# Side-chain substitutions in a minibinder against a MoaB/Mog domain-containing protein

The target is a MoaB/Mog domain-containing protein.

Target sequence: MKTEIICVGTELLVGDIVNTNAQYISAKLTNIGIDLYYQTTVGDNYGRLMECLENAFKRVDLVITTGGLGPTVDDITKEVVADYFGEELEVIERYYDLIVKKYNERGFGEVASGGRKEASILKNSELLDNEVGLAPGFFYEKDNKKIIVLPGPPREMTWMVDNQVLPLLKKYSNDILLMKTLEIKGVPEGKIDDRLKDYFEMSNPTVAPYAKEGCVHVRIAMKGDRGSTDYLIAEIDKIVNEIIKIYPQAEEIKEE

Starting binder sequence: MTEKQKELVEELIEERKNGYSINQIFYMALLYDDEVYEELFKKLGYTLEEAIEIYKKFYKENKQ

Here is the predicted structure of the unmutated complex.
Amino acid sequence: MKTEIICVGTELLVGDIVNTNAQYISAKLTNIGIDLYYQTTVGDNYGRLMECLENAFKRVDLVITTGGLGPTVDDITKEVVADYFGEELEVIERYYDLIVKKYNERGFGEVASGGRKEASILKNSELLDNEVGLAPGFFYEKDNKKIIVLPGPPREMTWMVDNQVLPLLKKYSNDILLMKTLEIKGVPEGKIDDRLKDYFEMSNPTVAPYAKEGCVHVRIAMKGDRGSTDYLIAEIDKIVNEIIKIYPQAEEIKEE
Amino acid sequence: MTEKQKELVEELIEERKNGYSINQIFYMALLYDDEVYEELFKKLGYTLEEAIEIYKKFYKENKQ
Repeated sequence: MKTEIICVGTELLVGDIVNTNAQYISAKLTNIGIDLYYQTTVGDNYGRLMECLENAFKRVDLVITTGGLGPTVDDITKEVVADYFGEELEVIERYYDLIVKKYNERGFGEVASGGRKEASILKNSELLDNEVGLAPGFFYEKDNKKIIVLPGPPREMTWMVDNQVLPLLKKYSNDILLMKTLEIKGVPEGKIDDRLKDYFEMSNPTVAPYAKEGCVHVRIAMKGDRGSTDYLIAEIDKIVNEIIKIYPQAEEIKEE
Repeated sequence: MTEKQKELVEELIEERKNGYSINQIFYMALLYDDEVYEELFKKLGYTLEEAIEIYKKFYKENKQ
């Protein structure tokens, strides 16, 4: 399943914030073996986001958006997605009731129509719950096109990815990515590059060096079927053991 | 305040440092209990009344 991430926000384009959302989603998709081909950042503009959706669905099967789900006029993601698919928005009453309650508790006054939009998902979509924010996400599928729509604030997005999106996507992927990392101290990176050159040219398992302060990390990774985990581990361990023969000081470490 | 509440305040302060506007920070904090909300404002240099006024001005200027 080919995937593109579309991050929506003018603050991303002007560099006001770091785009940590794309990084988080990419790492999570990689771990479950879903192929990510494109990352796109676009401002809060109806026409430009529509163009991004049109282009994305010419080249990928799954689009994941993040941002543009708030209550303001600049929060246009739900409207663009609805118009792209020719579908209506539908208010989720418990979300709207929560927004109204919080406005009253904080003395913010009457909730305008933006609160209804914030509480809405695409009609005929699957609700993605948000236990740490005010806007639900959703999953929609039509004509072999799949879209997942996520909030922008990192706390809300990461919660929804971990608790709603990953369980959903595992139904569509039977792959897993396994990896081990070796730390090699006391050897210049250039010598490791020369000595392990043939390993770095491998395609599966992949072997990649990462220079660190005072050491080099060598990551061995293999993608395969989730039902073949023992085989994947055995193939990784062959490469690990070969590298340890070359560099006996190498130690397997836990990667972040 | 509990350790969890302190973590929430620090997360929102970090998002402010990362470039989120004060209005965005206050809106993200709407779900939290009063202790978190008030400590957030205090650390950002606002009274509760000032925070409400900032949000009302933002909401009025951006209402649909």

All structures and binding outcomes here are computed rather than measured.

## Trial 1: Asp33 to Met

Asp33 lies in a binder loop. Its contacts are unknown because the starting design, our first parent, cannot be placed reliably on the target. Applied to this binder, Asp33 to Met is predicted to be detrimental to binding.

The variant cannot be placed either, and the parent stays. One possibility is that this loop prefers an acidic side chain to a hydrophobic one.

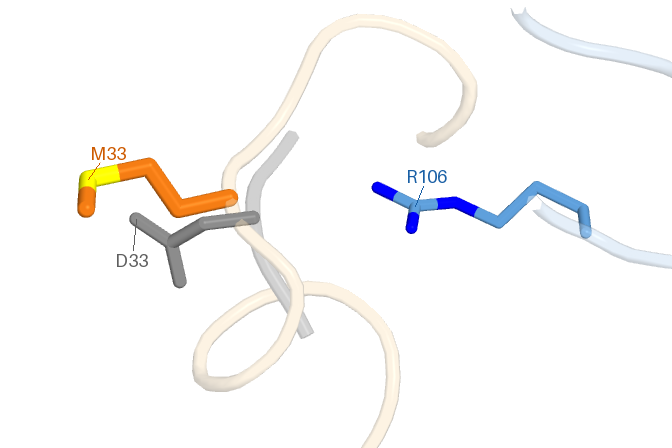
Asp33 to Met near target Arg106, with the old side chain in gray, the new one in orange and the target residue in blue. Only one of the repeated predictions is pictured each time, with dashes for its possible hydrogen bonds; the description keeps to bonds found in a majority of the models.

## Trial 2: Tyr27 to Asp

Tyr27, in the binder's second helix, has no established partners in the parent. With Asp in its place, the binder is expected to bind much as the parent does.

Trading an aromatic ring for a short acid leaves the binding geometry unresolved, so the tie says little about what the ring can do. Tyr27 is kept.

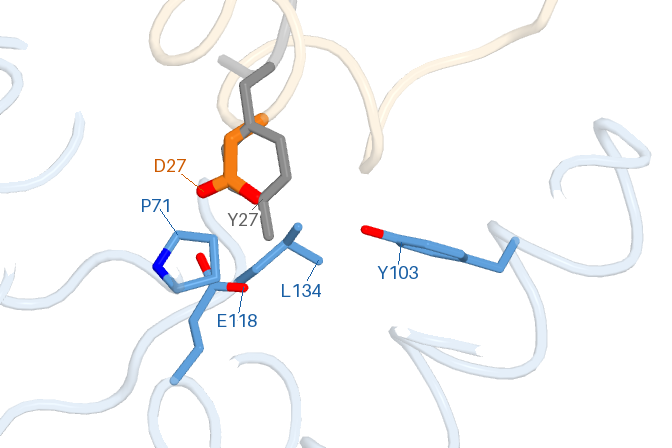
Tyr27 to Asp, with target Pro71, Tyr103, Glu118 and Leu134.

## Trial 3: Tyr55 to Phe

Let's talk about Tyr55 to Phe, which removes a hydroxyl from a residue in the binder's fourth helix whose contacts are uncertain. It leaves predicted binding about the same.

No dependable arrangement emerges to show whether that hydroxyl has a hydrogen-bonding role, and the parent is unchanged.

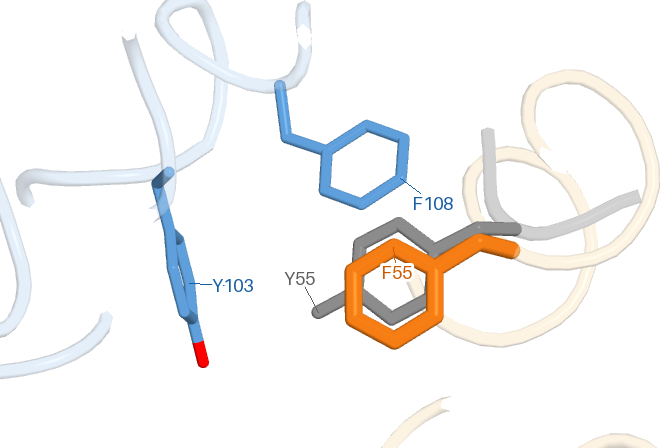
Tyr55 to Phe, with target Tyr103 and Phe108.

## Trial 4: Ile52 to Leu

Ile52 also sits in the binder's fourth helix, with no contacts we can assign. Should Leu be adopted here, the model has the target held about equally tightly.

The variant's placement remains uncertain. Leu preserves size and hydrophobicity while moving the branch point, which may be too modest a difference to matter. Ile52 stays.

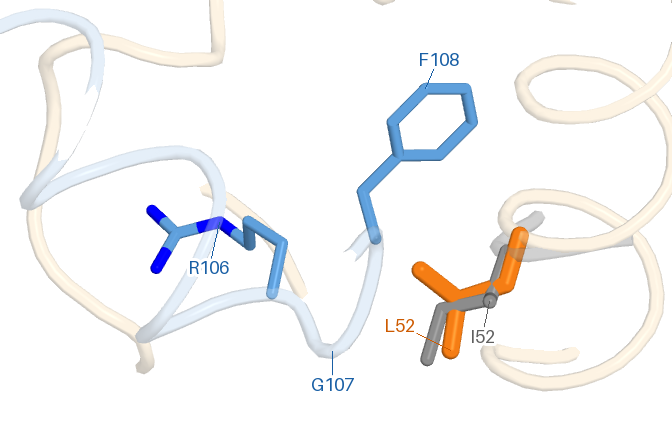
Ile52 to Leu, with target Arg106, Gly107 and Phe108.

## Trial 5: Tyr55 to Ile

This substitution replaces the whole ring of binder Tyr55, whose partners are still unknown, with a smaller branched side chain. The prediction reads as a probably neutral change.

Like Phe, Ile yields no trustworthy complex and is set aside. A parent without a settled interface may simply have little to lose here.

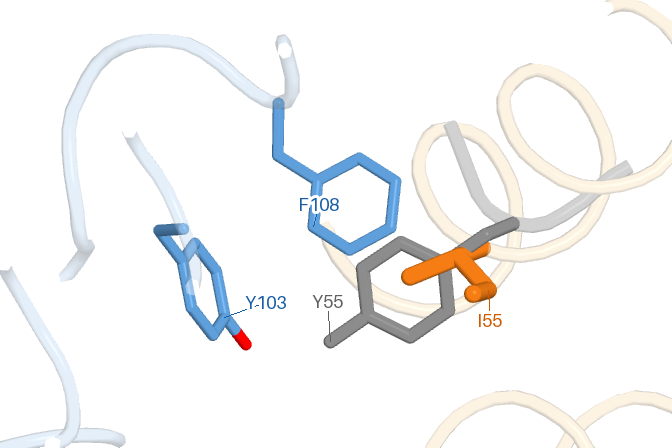
Tyr55 to Ile, with target Tyr103 and Phe108.

## Trial 6: Lys56 to Ile

Lys56 is a flexible, positively charged residue in the binder's fourth helix, again without known contacts. The computed binding call for Lys56 to Ile is a loss.

There is no reliable interface to explain this. Ile removes a charge and crowds the helical backbone more than Lys does, and either effect could contribute. Lys56 is retained.

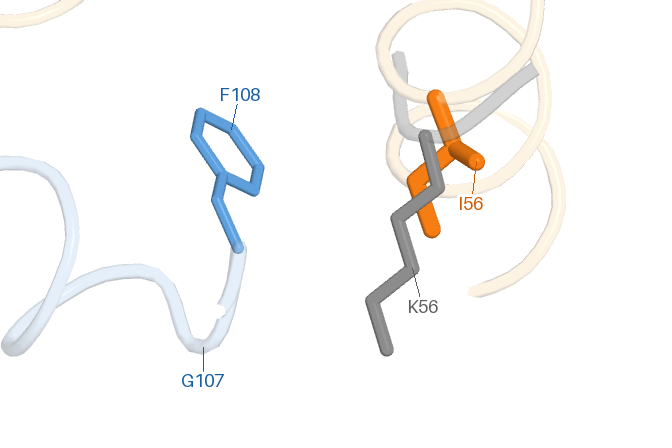
Lys56 to Ile, with target Gly107 and Phe108.

## Trial 7: Leu8 to Phe

Leu8 belongs to the binder's first helix, and what it touches in the parent is unresolved. In this binder, Leu8 to Phe is predicted to be detrimental to binding the target.

The variant has no clear position on the target, so we can only suggest that a bulky, flat ring fits less well than Leu. The parent stands.

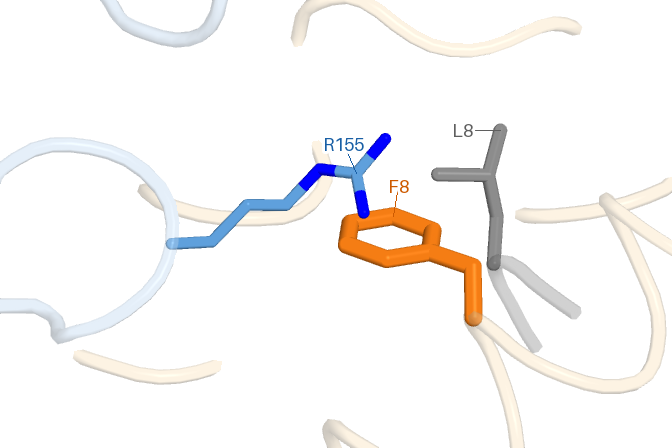
Leu8 to Phe, with target Arg155.

## Trial 8: Ile52 to Val

Val shortens binder Ile52, still without assigned partners, by one carbon. As for the outcome, the variant is modelled to bind about as well as the parent.

Its placement is no clearer. Together with the Leu result, this suggests that the starting design is indifferent to small aliphatic changes here. Ile52 remains.

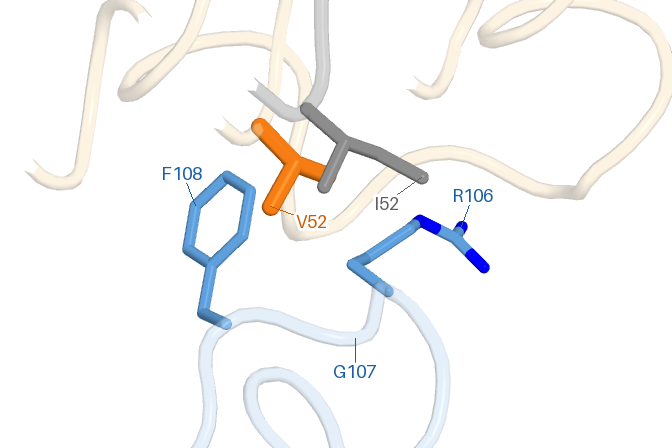
Ile52 to Val, with target Arg106, Gly107 and Phe108.

## Trial 9: Lys63 to Val

Consider Lys63 to Val, in the binder's C-terminal tail, where the lysine has no defined contacts. It helps predicted binding.

The binder can now be placed with confidence, and Val63 rests against Pro71 and Thr72 in a target loop. A compact hydrophobic side chain plausibly suits the proline ring and threonine methyl group better than a long, charged one. This variant becomes the parent.

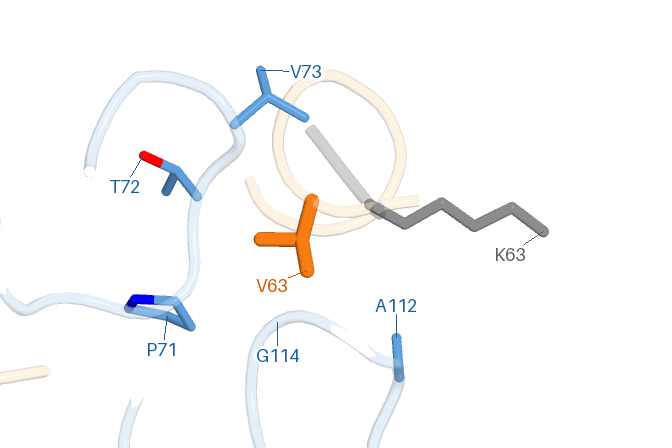
Lys63 to Val, with target Pro71, Thr72, Val73, Ala112 and Gly114.

## Trial 10: Asp33 to Leu

In the new parent, binder Asp33 just grazes target Arg106. Should Leu replace it, the target is expected to be held far more weakly.

The complex loses its well-defined arrangement, and Asp33 is kept. Both Met and Leu fare poorly here, suggesting that the acid matters more than its slight contact implies, perhaps by keeping the loop solvated or complementing the nearby positive charge.

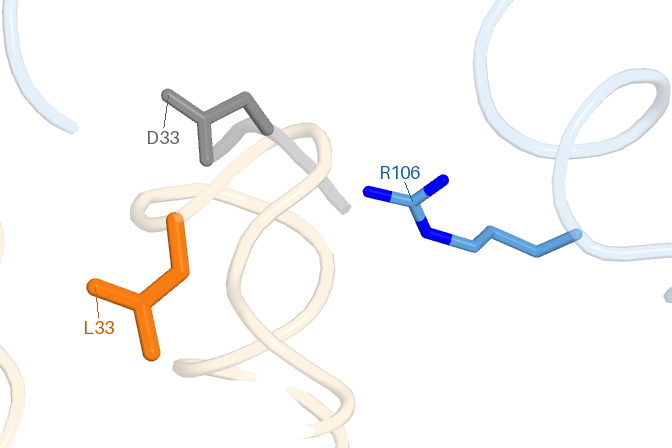
Asp33 to Leu, with the variant overlaid on the parent's pose beside target Arg106.

## Trial 11: Gln64 to Met

Gln64, the binder's C-terminal residue, lightly brushes target Ala112 and Ser113. The prediction marks Gln64 to Met as probably a far better binder.

Met64 itself makes no persistent target contact, but the interface shifts elsewhere. Binder Gln24 gains a hydrogen bond to target Glu11, while binder Phe26 and Ile52 settle against target Arg106. Phe26 leaves target Phe108, and binder Tyr27 loses its packing and hydrogen bond with target Tyr103.

The gain may reflect this reseating, although the contacts do not show how Met causes it. Met64 joins Val63 in the parent.

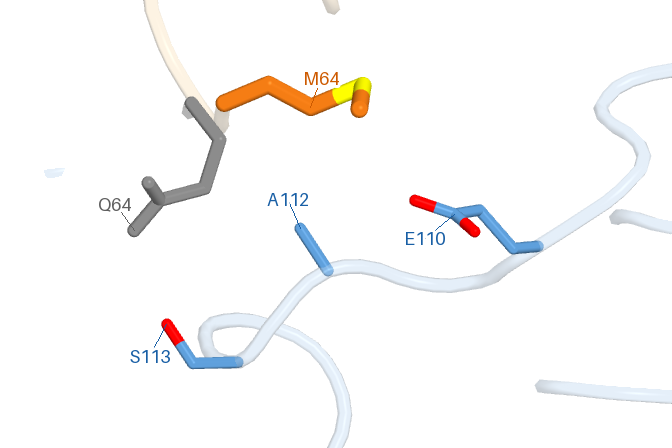
Gln64 to Met, with target Glu110, Ala112 and Ser113.

## Trial 12: Tyr37 to Asp

Tyr37, in the binder's third helix, lies against target Arg106. The modelled binding call for Tyr37 to Asp is a large loss.

An acid near arginine might seem attractive, yet the binder no longer has a reliable position. Asp removes nonpolar surface and is poor at sustaining a helix, which could outweigh any charge attraction. The substitution is dropped.

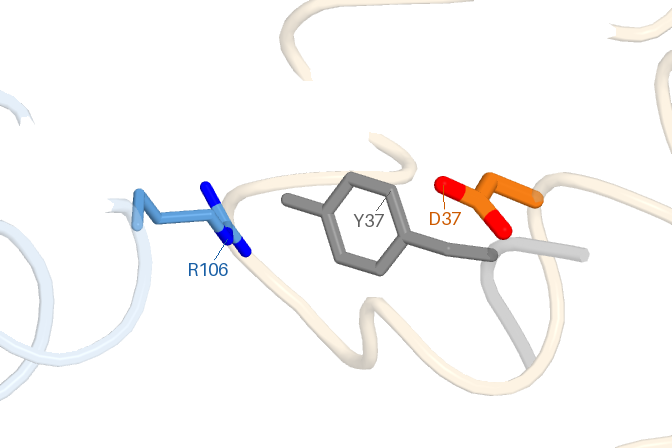
Tyr37 to Asp, with target Arg106.

## Trial 13: Tyr37 to Leu

Here the ring of binder Tyr37, resting on target Arg106, gives way to an aliphatic side chain. Applied to this parent, Tyr37 to Leu is predicted to be beneficial for binding.

Leu37 only skims Arg106, and binder Phe26 loses its packing on that arginine, so added contact cannot explain the gain. Leu favors helices and may support the binder's local structure while leaving the arginine room. Leu37 is carried forward with Val63 and Met64.

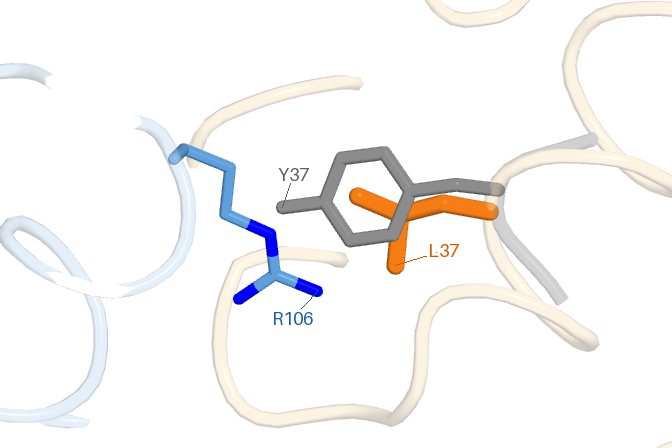
Tyr37 to Leu, with target Arg106.

## Trial 14: Ile13 to Val

Ile13, in the binder's first helix, has no lasting contact with the target. With Val there, the binder is predicted to bind about as tightly as the parent.

Val13 also stays clear of the target, so trimming a carbon probably leaves the interface undisturbed. The parent keeps Ile13.

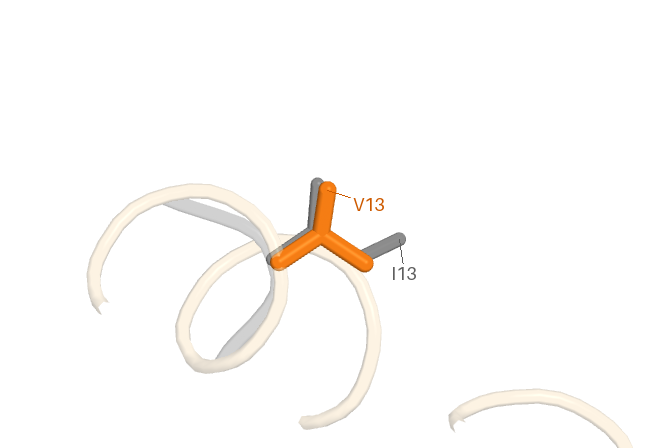
Ile13 to Val, with no target residue near enough to draw.

## Trial 15: Leu37 to Arg

Let's turn to Leu37 to Arg, at the binder position that now makes only glancing contact with target Arg106. It greatly hurts predicted binding.

Arg37 packs against Arg106, bringing like charges close together. Binder Leu30 gains contact with target Phe108, but binder Ile52 comes off Arg106. Hydrogen bonds also disappear between binder Tyr32 and the backbone of target Val132, and between binder Tyr55 and target Tyr103. Repulsion probably unsettles this whole region, and Leu37 stays.

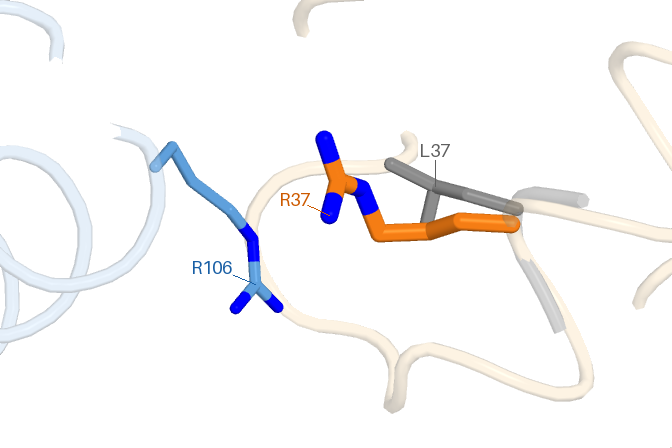
Leu37 to Arg, with target Arg106.

## Trial 16: Asp33 to Glu

Binder Asp33 still sits at the edge of contact with target Arg106. Should the longer Glu be adopted, the target is predicted to be held about equally tightly.

Glu33 has no consistent target partner. Since Glu is tolerated where Met and Leu are not, charge or polarity seems more important than a particular contact. Asp33 is retained.

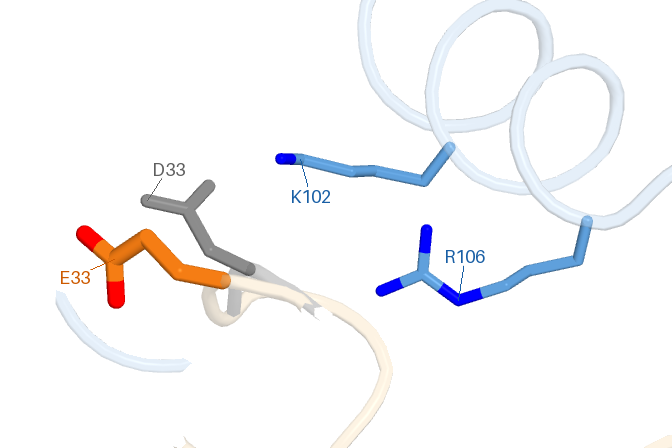
Asp33 to Glu, with target Lys102 and Arg106.

## Trial 17: Val63 to Leu

Binder Val63 nestles against target Pro71 and Thr72. The computed verdict on Val63 to Leu is that it probably makes a worse binder.

Leu63 lies against target Ala112 instead. Binder Met64 reaches target Lys117, and target Phe108 gains contact with binder Phe26 while losing binder Tyr59. The longer side chain may fit poorly at Pro71 and Thr72, displacing the tail. Val63 is kept.

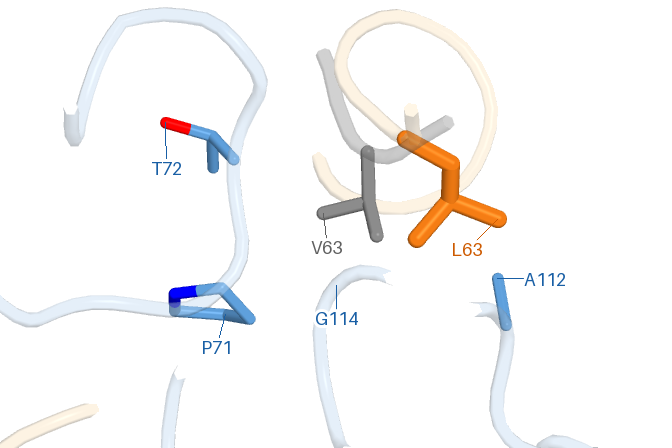
Val63 to Leu, with target Pro71, Thr72, Ala112 and Gly114.

## The resulting design and what the target wants

The best design in this series combines Tyr37 to Leu, Lys63 to Val and Gln64 to Met. It is predicted to bind far better than the starting design, with a confidently modelled interface.

Final binder sequence: MTEKQKELVEELIEERKNGYSINQIFYMALLYDDEVLEELFKKLGYTLEEAIEIYKKFYKENVM

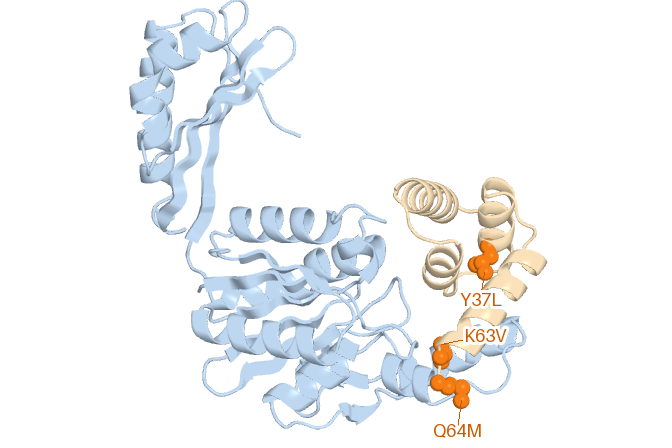
The whole final complex, with the target in pale blue, the binder in pale orange and side chains that differ from the start as orange spheres.

The predictions favor a binder that meets target Arg106 with acidic, backbone and nonpolar groups. Binder Asp34 supplies a salt bridge, the backbones of Leu30 and Tyr32 make hydrogen bonds, and Ile52 provides packing. Nearby, target Tyr103 and Phe108 are matched by the aromatic rings of binder Tyr55 and Tyr59, with Tyr55 also hydrogen bonding to Tyr103. Binder Lys56 lies along target Gly107 and Phe108 and hydrogen bonds to the glycine's backbone.

Around the binder's second helix, the model favors hydrophobic packing with polar anchors. Binder Met28 covers target Pro153, binder Leu30 meets target Tyr103 and Leu134, and binder Leu31 sits against target Leu98, Val132 and Gly133. Binder Gln24, Tyr27 and Tyr32 hydrogen bond to target Glu11, Glu118 and the Val132 backbone, respectively. From the first helix, binder Leu8 packs against target Arg155, which forms a salt bridge with the binder's own Glu11, while binder Glu15 and Tyr20 meet target Pro154. Most of these roles rest on the modelled structure alone. The ties at binder positions 27, 52 and 55 come from a parent with no settled placement, so they do not show that those residues are dispensable.

The substitutions give more direct guidance. The predictions favor compact Val at binder position 63, which joins binder Phe58 and Asn62 on the target loop from Pro71 to Val73. They also favor Leu at 37, an acid at 33 and Met at 64, although these residues make little or no direct contact. They argue against Asp or Arg at 37, hydrophobic replacements at 33, the longer Leu or Lys at 63 and, on the weaker evidence of the starting design, Phe at 8 and Ile at 56.